User: What is the target, and where does the binder sit on it?

Target: MTADLATALADYRTGMDAELQVLAQLESIATRQHALPHPPPAEVLTSLGLERERHLTALTGLEQQLQPLRALVAAHLELARTLPGFTGVEERHRRAGEYVATIMRLDGESLEALQRADQERRAAAHDLEAGEATLAAYRRVLQQPQPSAGLFNERG

Starting binder: EVQLQASGGGLVQAGGSLRLSCAASGSISIIVTMAWYRQSPGKERELVAKSLFKSKTYADSVKGRFTISNDAAKNTVDLQMNSLKPEDTAVYYCNAAVLTLDPERAGLNDVWGQGTQVTVSS

Co-folded model of the target and the binder:
């Protein structure tokens, strides 16, 4: 039991190190998206989105692989707290939480910026559509026959 | 890209031993799991042994007879099969979950090797 638990703790730390590497990449992605000009190029948004999806999928997969180790540690938590290396698990959890908080803040700000830009685009499009409708109506007036022709008889 | 190469199968009499080997190559940052699966005719593929870093699990039918071992420096996993029975006859497959951190191929990839036939005669 104790030897198996010690092995599980060591392996869990190793798996957390892999997760921290993925989180570092997600932070890099979040930082790059946050730094994009407004409006951001669509191709760059698409590329960052694909990169983000790959890393999020990797993080989920790693969590699934580590779940049995986490369950074993949780089932023997009082004993695990007494073993060498338990502090290393707590430190890695703290670092992971810091990454997640930073990524969520950056992505939240990026989302708000995109939503504002979309609202501005929709308003501008609506204004153009309204103007087109007005000019189309005006053009129909210009095409109506004139009953009195003083000005138009001079034309040629 | 990650590839797995399995070897070591063959024909052996009941009670005998075989050692399977699986080598991983390509763009590997971290090997998370390596595993052996097997598939007998008319049956579904089943897990035989799995290594999650140093933590090992075995199917009940092979406990005490089979041993999985890995060499992280060589990116290999071996399956030592002792006290073989006719019921162990199957195609054996190596599998790995491999983390790649290359910018364009980043991800946790589920990779399979080609099967190697193990036949245990009565």
């Amino acid at each position: 039991m104790t030897a198996d638990l010690a092995t599980a703790l060591a392996d869990y730390r190793t798996g957390m190190d892999a997760e921290l590497q993925v989180l570092a990449q997600l932070e890099s992605i979040a930082t790059r998206q946050h730094a994009l000009p407004h409006p951001p190029p669509a191709e760059v948004l698409t590329s960052l989105g694909l990169e983000r999806e790959r890393h999020l999928t990797a993080l989920t997969g790693l969590e699934q692989q580590l779940q049995p180790l986490r369950a074993l540690v949780a089932a023997h938590l009082e004993l695990a707290r007494t073993l060498p290396g338990f502090t290393g698990v707590e430190e890695r959890h703290r670092r992971a939480g810091e990454y997640v908080a930073t990524i969520m803040r950056l992505d939240g700000e990026s989302l708000e910026a995109l939503q504002r830009a979309d609202q501005e685009r929709r308003a501008a499009a609506h204004d153009l559509e309204a103007g087109e409708a007005t000019l189309a109506a005006y053009r129909r007036v210009l095409q109506q026959p004139q009953p009195s022709a003083g000005l138009f008889n001079e034309r040629g | 890209e990650v590839q797995l190469q399995a070897s070591g199968g063959g024909l052996v009499q009941a009670g005998g031993s075989l050692r399977l080997s699986c080598a991983a190559s390509g763009s590997i940052s971290i090997i998370v799991t390596m595993a052996w699966y097997r598939q007998s005719p008319g049956k579904e593929r089943e897990l035989v042994a799995k290594s999650l870093f140093k933590s090992k699990t075995y199917a009940d039918s092979v406990k005490g007879r089979f041993t999985i071992s890995n060499d992280a420096a060589k990116n290999t996993v071996d399956l030592q099969m002792n006290s073989l029975k006719p019921e162990d006859t199957a195609v054996y497959y190596c599998n790995a979950a491999v983390l790649t951190l290359d910018p364009e191929r980043a991800g946790l990839n589920d990779v399979w090797g080609q099967g190697t036939q193990v036949t245990v005669s009565s």

Advisor: The target is FlgN from Acidobacteriota. The site is a helical surface spanning target T7 to Q25 and R54 to L69. The binder, a nanobody numbered sequentially along its chain, places CDR1 near target A18 and Q65, CDR2 around D11 and L69, and CDR3 across V22, H55 and L62. All structures and outcomes here are computed, without experimental confirmation.

User: For the first round, does L99P enhance affinity, reduce it, or leave it alone?

Advisor: It greatly reduces predicted affinity. Binder L99 in CDR3 rests against target V22 and L62; with proline, no reliable binding pose emerges. Proline probably shrinks that hydrophobic contact and may distort the loop.

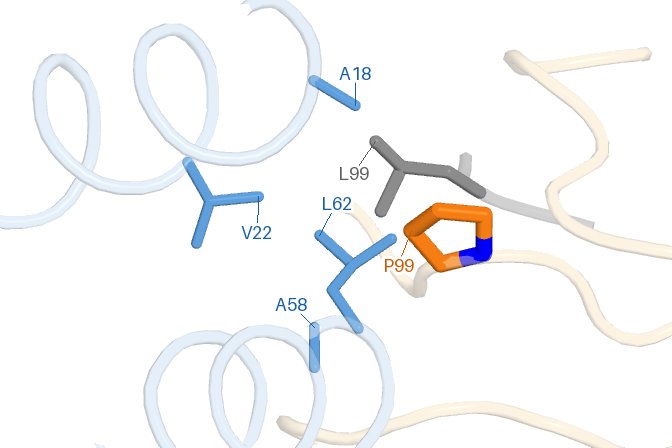
L99P overlaid on the parent pose, with the old side chain gray, the new one orange, and target A18, V22, A58 and L62 blue. These views use one predicted model apiece and draw its polar contacts as dashes; the discussion ignores those that don't recur across predictions.

User: Is binding gained or reduced with T100V+L108M?

Advisor: Gained, in the prediction, so this becomes the parent sequence, the base for further swaps. Binder position 100 has no consistent target contact either way, while M108 covers target G61 and L62 as leucine did. Binder E104 adds a backbone hydrogen bond to target R54. Flexible methionine may fit better over glycine, but neither swap can be credited alone.

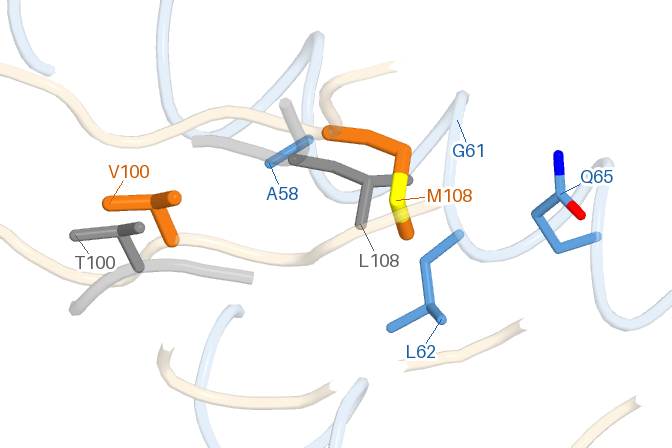
T100V+L108M beside target A58, G61, L62 and Q65.

User: True or false: L99K would cost some binding.

Advisor: True, a large loss is predicted. Binder L99 touches target V22 in the parent, whereas the lysine variant cannot be placed reliably. A charge probably fits poorly in this nonpolar patch.

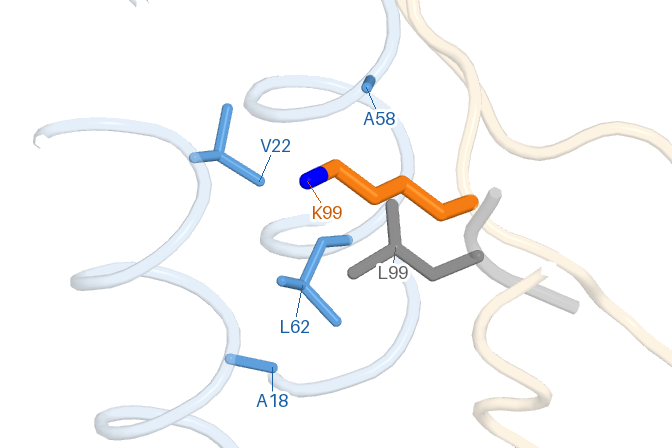
L99K overlaid on the parent pose, near target V22 and L62.

User: Gain, loss or no change from K54E?

Advisor: Essentially no predicted change, so the parent sequence stays. Either residue at this CDR2 position makes a backbone hydrogen bond to target D11, which may explain why reversing the side chain's charge matters little.

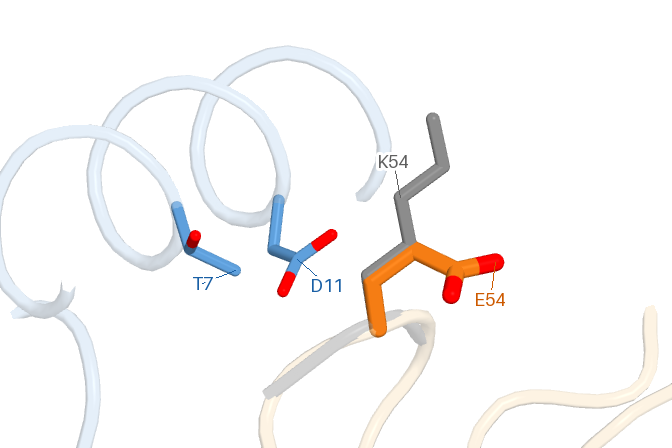
K54E beside target T7 and D11.

User: Is P103Q+A106W likely to harm binding?

Advisor: Yes, severe harm is expected. Binder P103 makes a backbone hydrogen bond to target R54; glutamine keeps no stable contact, and binder E104 loses its bond to R54 too. Tryptophan, like alanine, meets target H55. Lost loop rigidity, added bulk or both could be responsible.

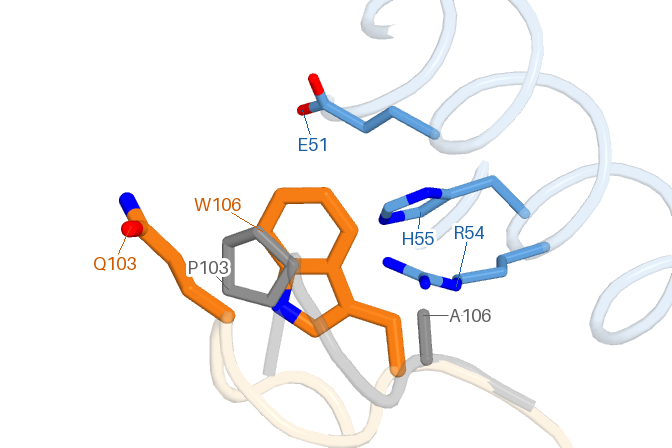
P103Q+A106W beside target E51, R54 and H55.

User: Classify M108D as affinity-enhancing, affinity-reducing or neutral.

Advisor: Strongly affinity-reducing, as modelled. Binder M108 lies over target G61 and L62, and aspartate leaves no dependable pose. That surface likely offers nothing to compensate a buried negative charge.

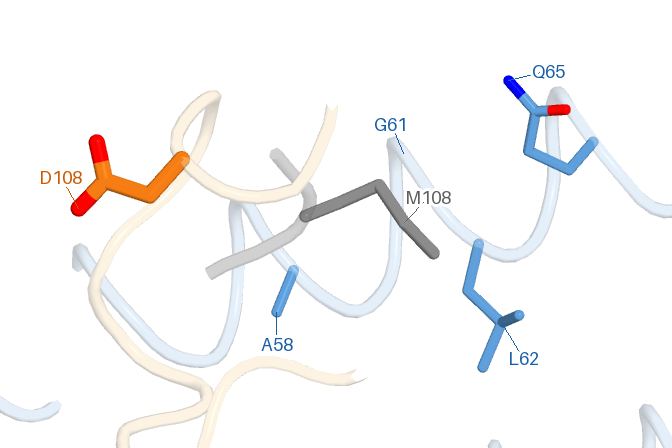
M108D overlaid on the parent pose, near target G61 and L62.

User: Is binding gained or reduced with L101P?

Advisor: Sharply reduced, by prediction. Binder L101 leans on target Q21; proline gives that up, and binder P103 loses its bond to target R54. New hydrogen bonds from binder S29 and K50 to target Q21 and Q65, respectively, do not compensate. Proline may bend CDR3 out of shape.

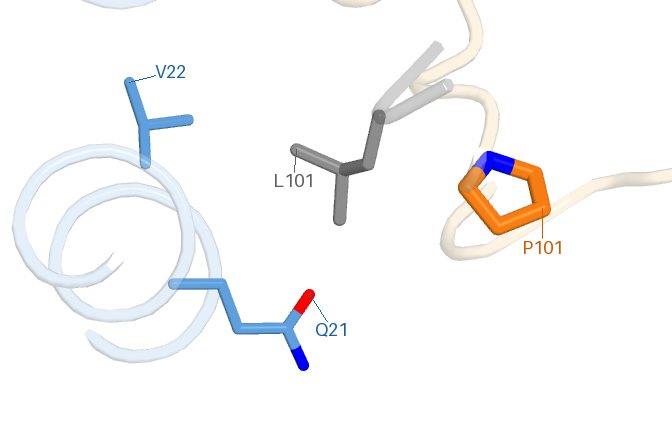
L101P beside target Q21 and V22.

User: True or false: A106L would cost some binding.

Advisor: False; predicted binding improves, and A106L joins the parent sequence. Alanine touches only target H55, while leucine also reaches V22. Binder L101 gains a backbone hydrogen bond to target Q25, binder P103 settles against that same glutamine, and binder M108 reaches target A58. The larger side chain seems to seat CDR3 more snugly.

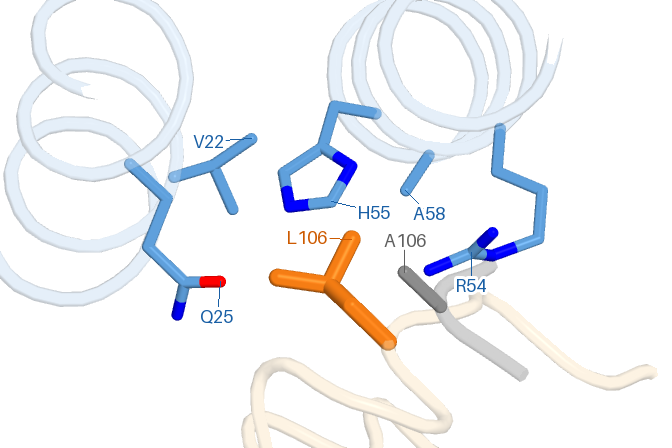
A106L beside target V22, Q25, H55 and A58.

User: Gain, loss or no change from F53A?

Advisor: A large computed loss. The ring of binder F53 in CDR2 spreads across target D11, T14 and G15, and with alanine the pose becomes uncertain. A methyl group probably cannot fill the space that glycine leaves on the helix.

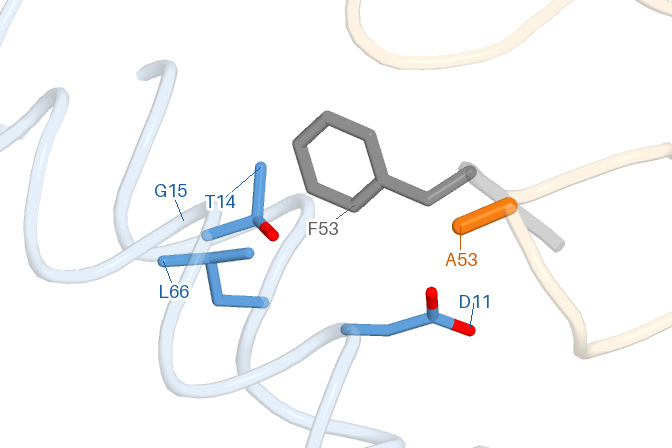
F53A overlaid on the parent pose, near target D11, T14 and G15.

User: Is F53M likely to be harmful?

Advisor: Yes, weaker binding is predicted, though less drastically than with alanine. Methionine retains target D11 and T14 but misses G15, and binder L106 slips off target V22. A flexible hydrophobic chain appears to replace the ring only partly.

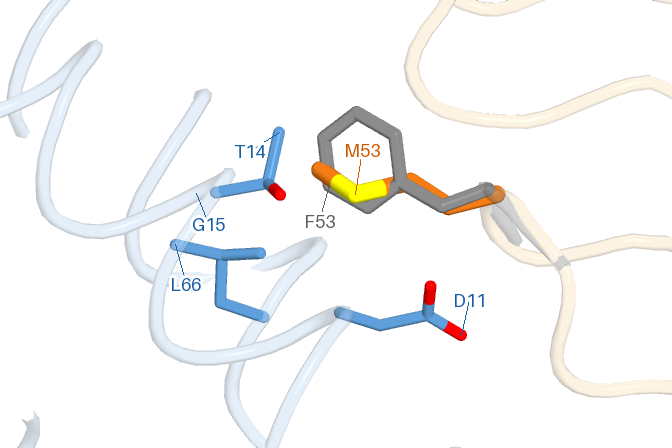
F53M beside target D11, T14, G15 and L66.

User: How would you classify the effect of L106T on affinity?

Advisor: Roughly neutral in the prediction, so the parent sequence keeps leucine. Threonine gives up target V22 but still touches H55 and hydrogen-bonds to both Q25 and H55. Binder P103 loses its contact with target Q25. At this partly polar spot, hydrogen bonds apparently offset lost packing.

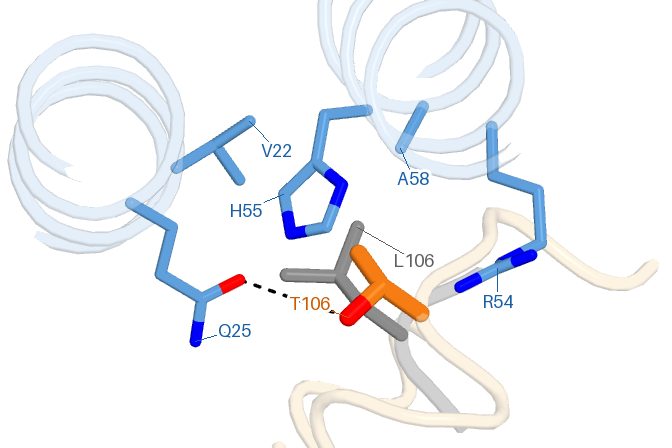
L106T beside target V22, Q25 and H55.

User: Is binding gained or reduced with A97K?

Advisor: Neither; modelled binding is about the same, and the swap is not kept. Both side chains at this CDR3 position touch target Q65. Binder L52 gains contact with Q65, while binder M108 loses target G61. The polar surroundings probably accommodate lysine's charge.

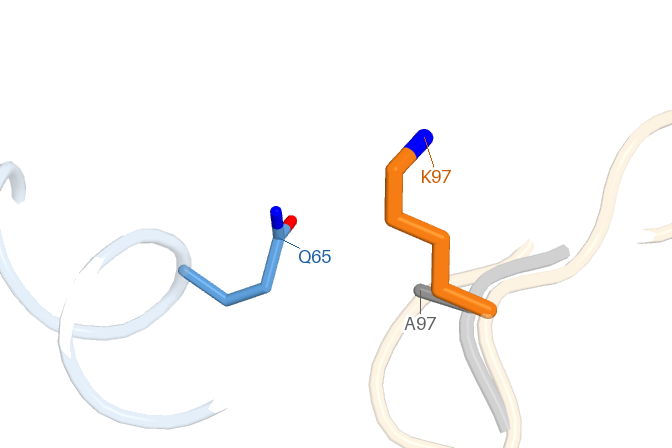
A97K beside target Q65.

User: True or false: P103W would cost some binding.

Advisor: True, and the expected cost is large. Binder P103 rests on target Q25 and bonds through the backbone to R54; tryptophan yields no trustworthy pose. Together with the P103Q+A106W round, this suggests that compact, rigid proline suits this part of the loop.

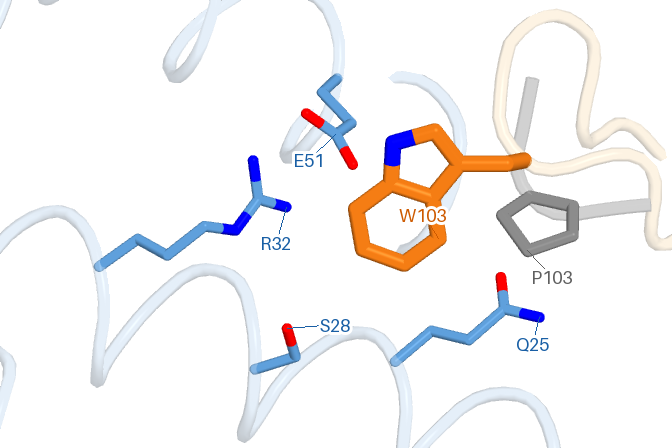
P103W beside target Q25, S28, R32 and E51.

User: Gain, loss or no change from F53H?

Advisor: A steep predicted loss. Phenylalanine's fit over target D11, T14 and G15 gives way to an unresolved pose. Histidine is aromatic but smaller and more polar, so the alanine, methionine and histidine results together point to a need for broad nonpolar surface.

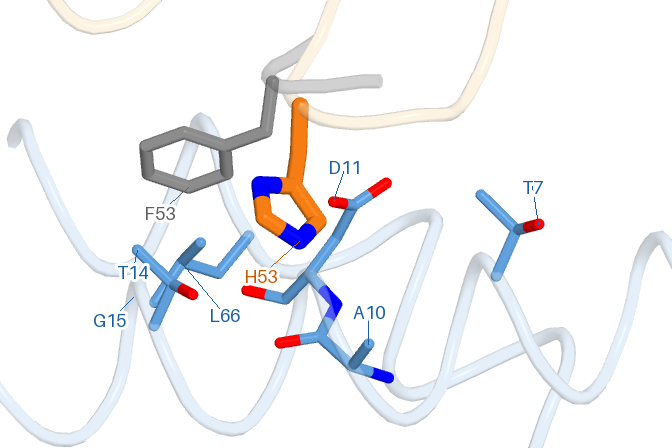
F53H overlaid on the parent pose, near target D11, T14 and G15.

User: Is L106S+M108L likely to harm binding?

Advisor: Yes, it is predicted to weaken it. Serine touches and hydrogen-bonds to target H55 but misses V22, and binder L101 and P103 both let go of target Q25. Leucine at binder position 108 retains target A58, G61 and L62. The contacts point toward serine, though the paired swaps leave the cause open.

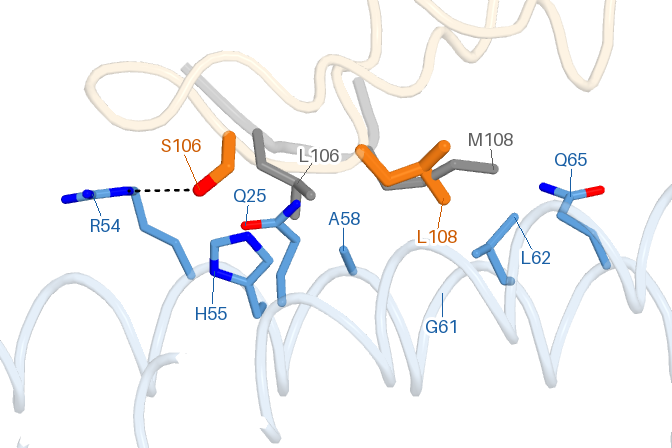
L106S+M108L beside target Q25, H55, A58, G61 and L62.

User: Is L52W affinity-enhancing, affinity-reducing or neutral?

Advisor: Heavily affinity-reducing, as computed. Binder L52 in CDR2 sits against target L69, and the tryptophan variant finds no convincing placement. Its double ring may be too bulky for this leucine-to-leucine contact.

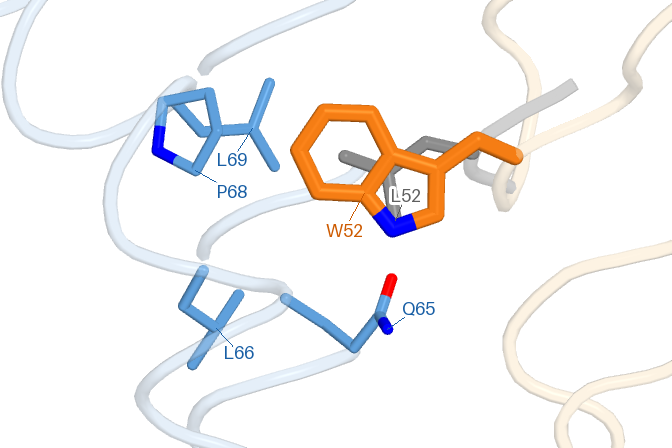
L52W beside target Q65, L66, P68 and L69.

User: Is binding gained or reduced with S55T?

Advisor: A gain is predicted, and S55T enters the parent sequence. Threonine preserves serine's backbone and side-chain hydrogen bonds to target D11 and adds contact with L69. Binder M108 also reaches target Q65. The extra methyl group likely supplies hydrophobic packing while the hydroxyl keeps its role.

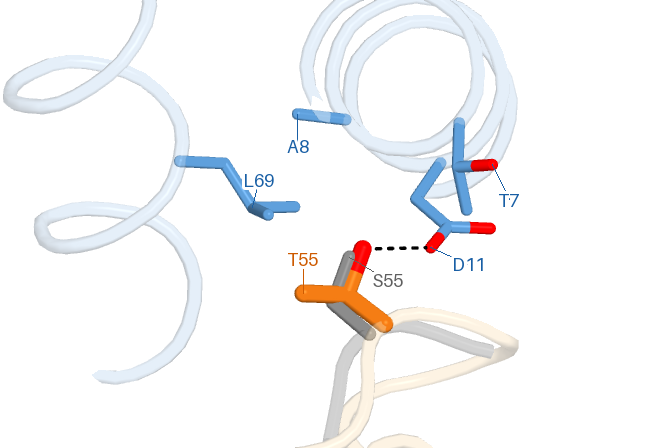
S55T beside target T7, A8, D11 and L69.

User: True or false: T55Y+L106S would cost some binding.

Advisor: True; predicted binding falls a long way. Tyrosine touches target L69 and L72 and keeps the backbone bond to D11, but loses the side-chain bond. Serine again trades target V22 for a hydrogen bond to H55. Binder L101 and P103 release target Q25, and binder M108 loses target Q65. Tyrosine probably carries its hydroxyl too far from D11, but either swap could contribute.

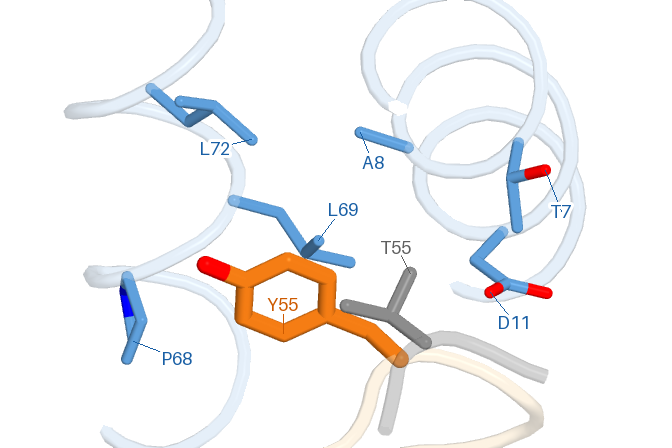
T55Y beside target D11, L69 and L72.

User: Which design is best overall?

Advisor: The one carrying S55T+T100V+A106L+L108M. It is predicted to bind far better than the starting nanobody, with a confidently modelled interface.

Its sequence: EVQLQASGGGLVQAGGSLRLSCAASGSISIIVTMAWYRQSPGKERELVAKSLFKTKTYADSVKGRFTISNDAAKNTVDLQMNSLKPEDTAVYYCNAAVLVLDPERLGMNDVWGQGTQVTVSS

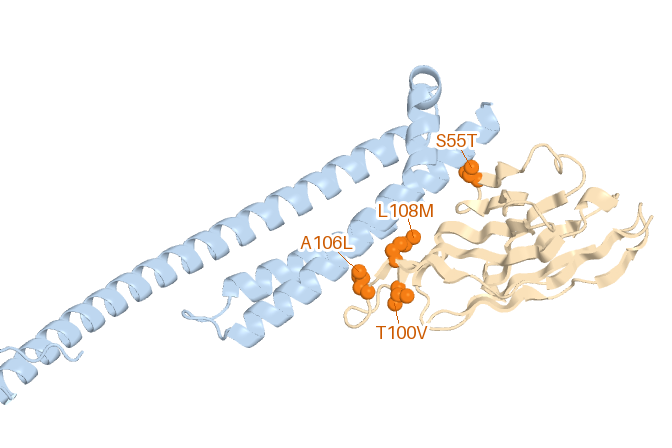
The whole final complex, with the target pale blue, the binder pale orange, and side chains that differ from the start as orange spheres.

User: What does this target want from a binder?

Advisor: The predictions favor closely fitted hydrophobic side chains, supported by hydrogen bonds to target D11, Q25 and R54.

In the binder's CDR2, that means phenylalanine at 53 over target G15, leucine at 52 against target L69, and threonine at 55 linking target D11 and L69. In CDR3, they favor leucines at 99 and 101 against target V22 and Q21, proline at 103, and a nonpolar chain such as methionine at 108 over target G61 and L62. Binder position 106 accepts either leucine for packing or threonine for hydrogen bonding.

Binder positions 54 and 97 tolerate the charge changes tried. The predictions argue against charge at 99 or 108, proline at 99 or 101, tryptophan at 52 or 103, and smaller or more polar residues at 53. Serine or tryptophan at 106, glutamine at 103 and tyrosine at 55 are also suspect, though each appears only in a paired swap.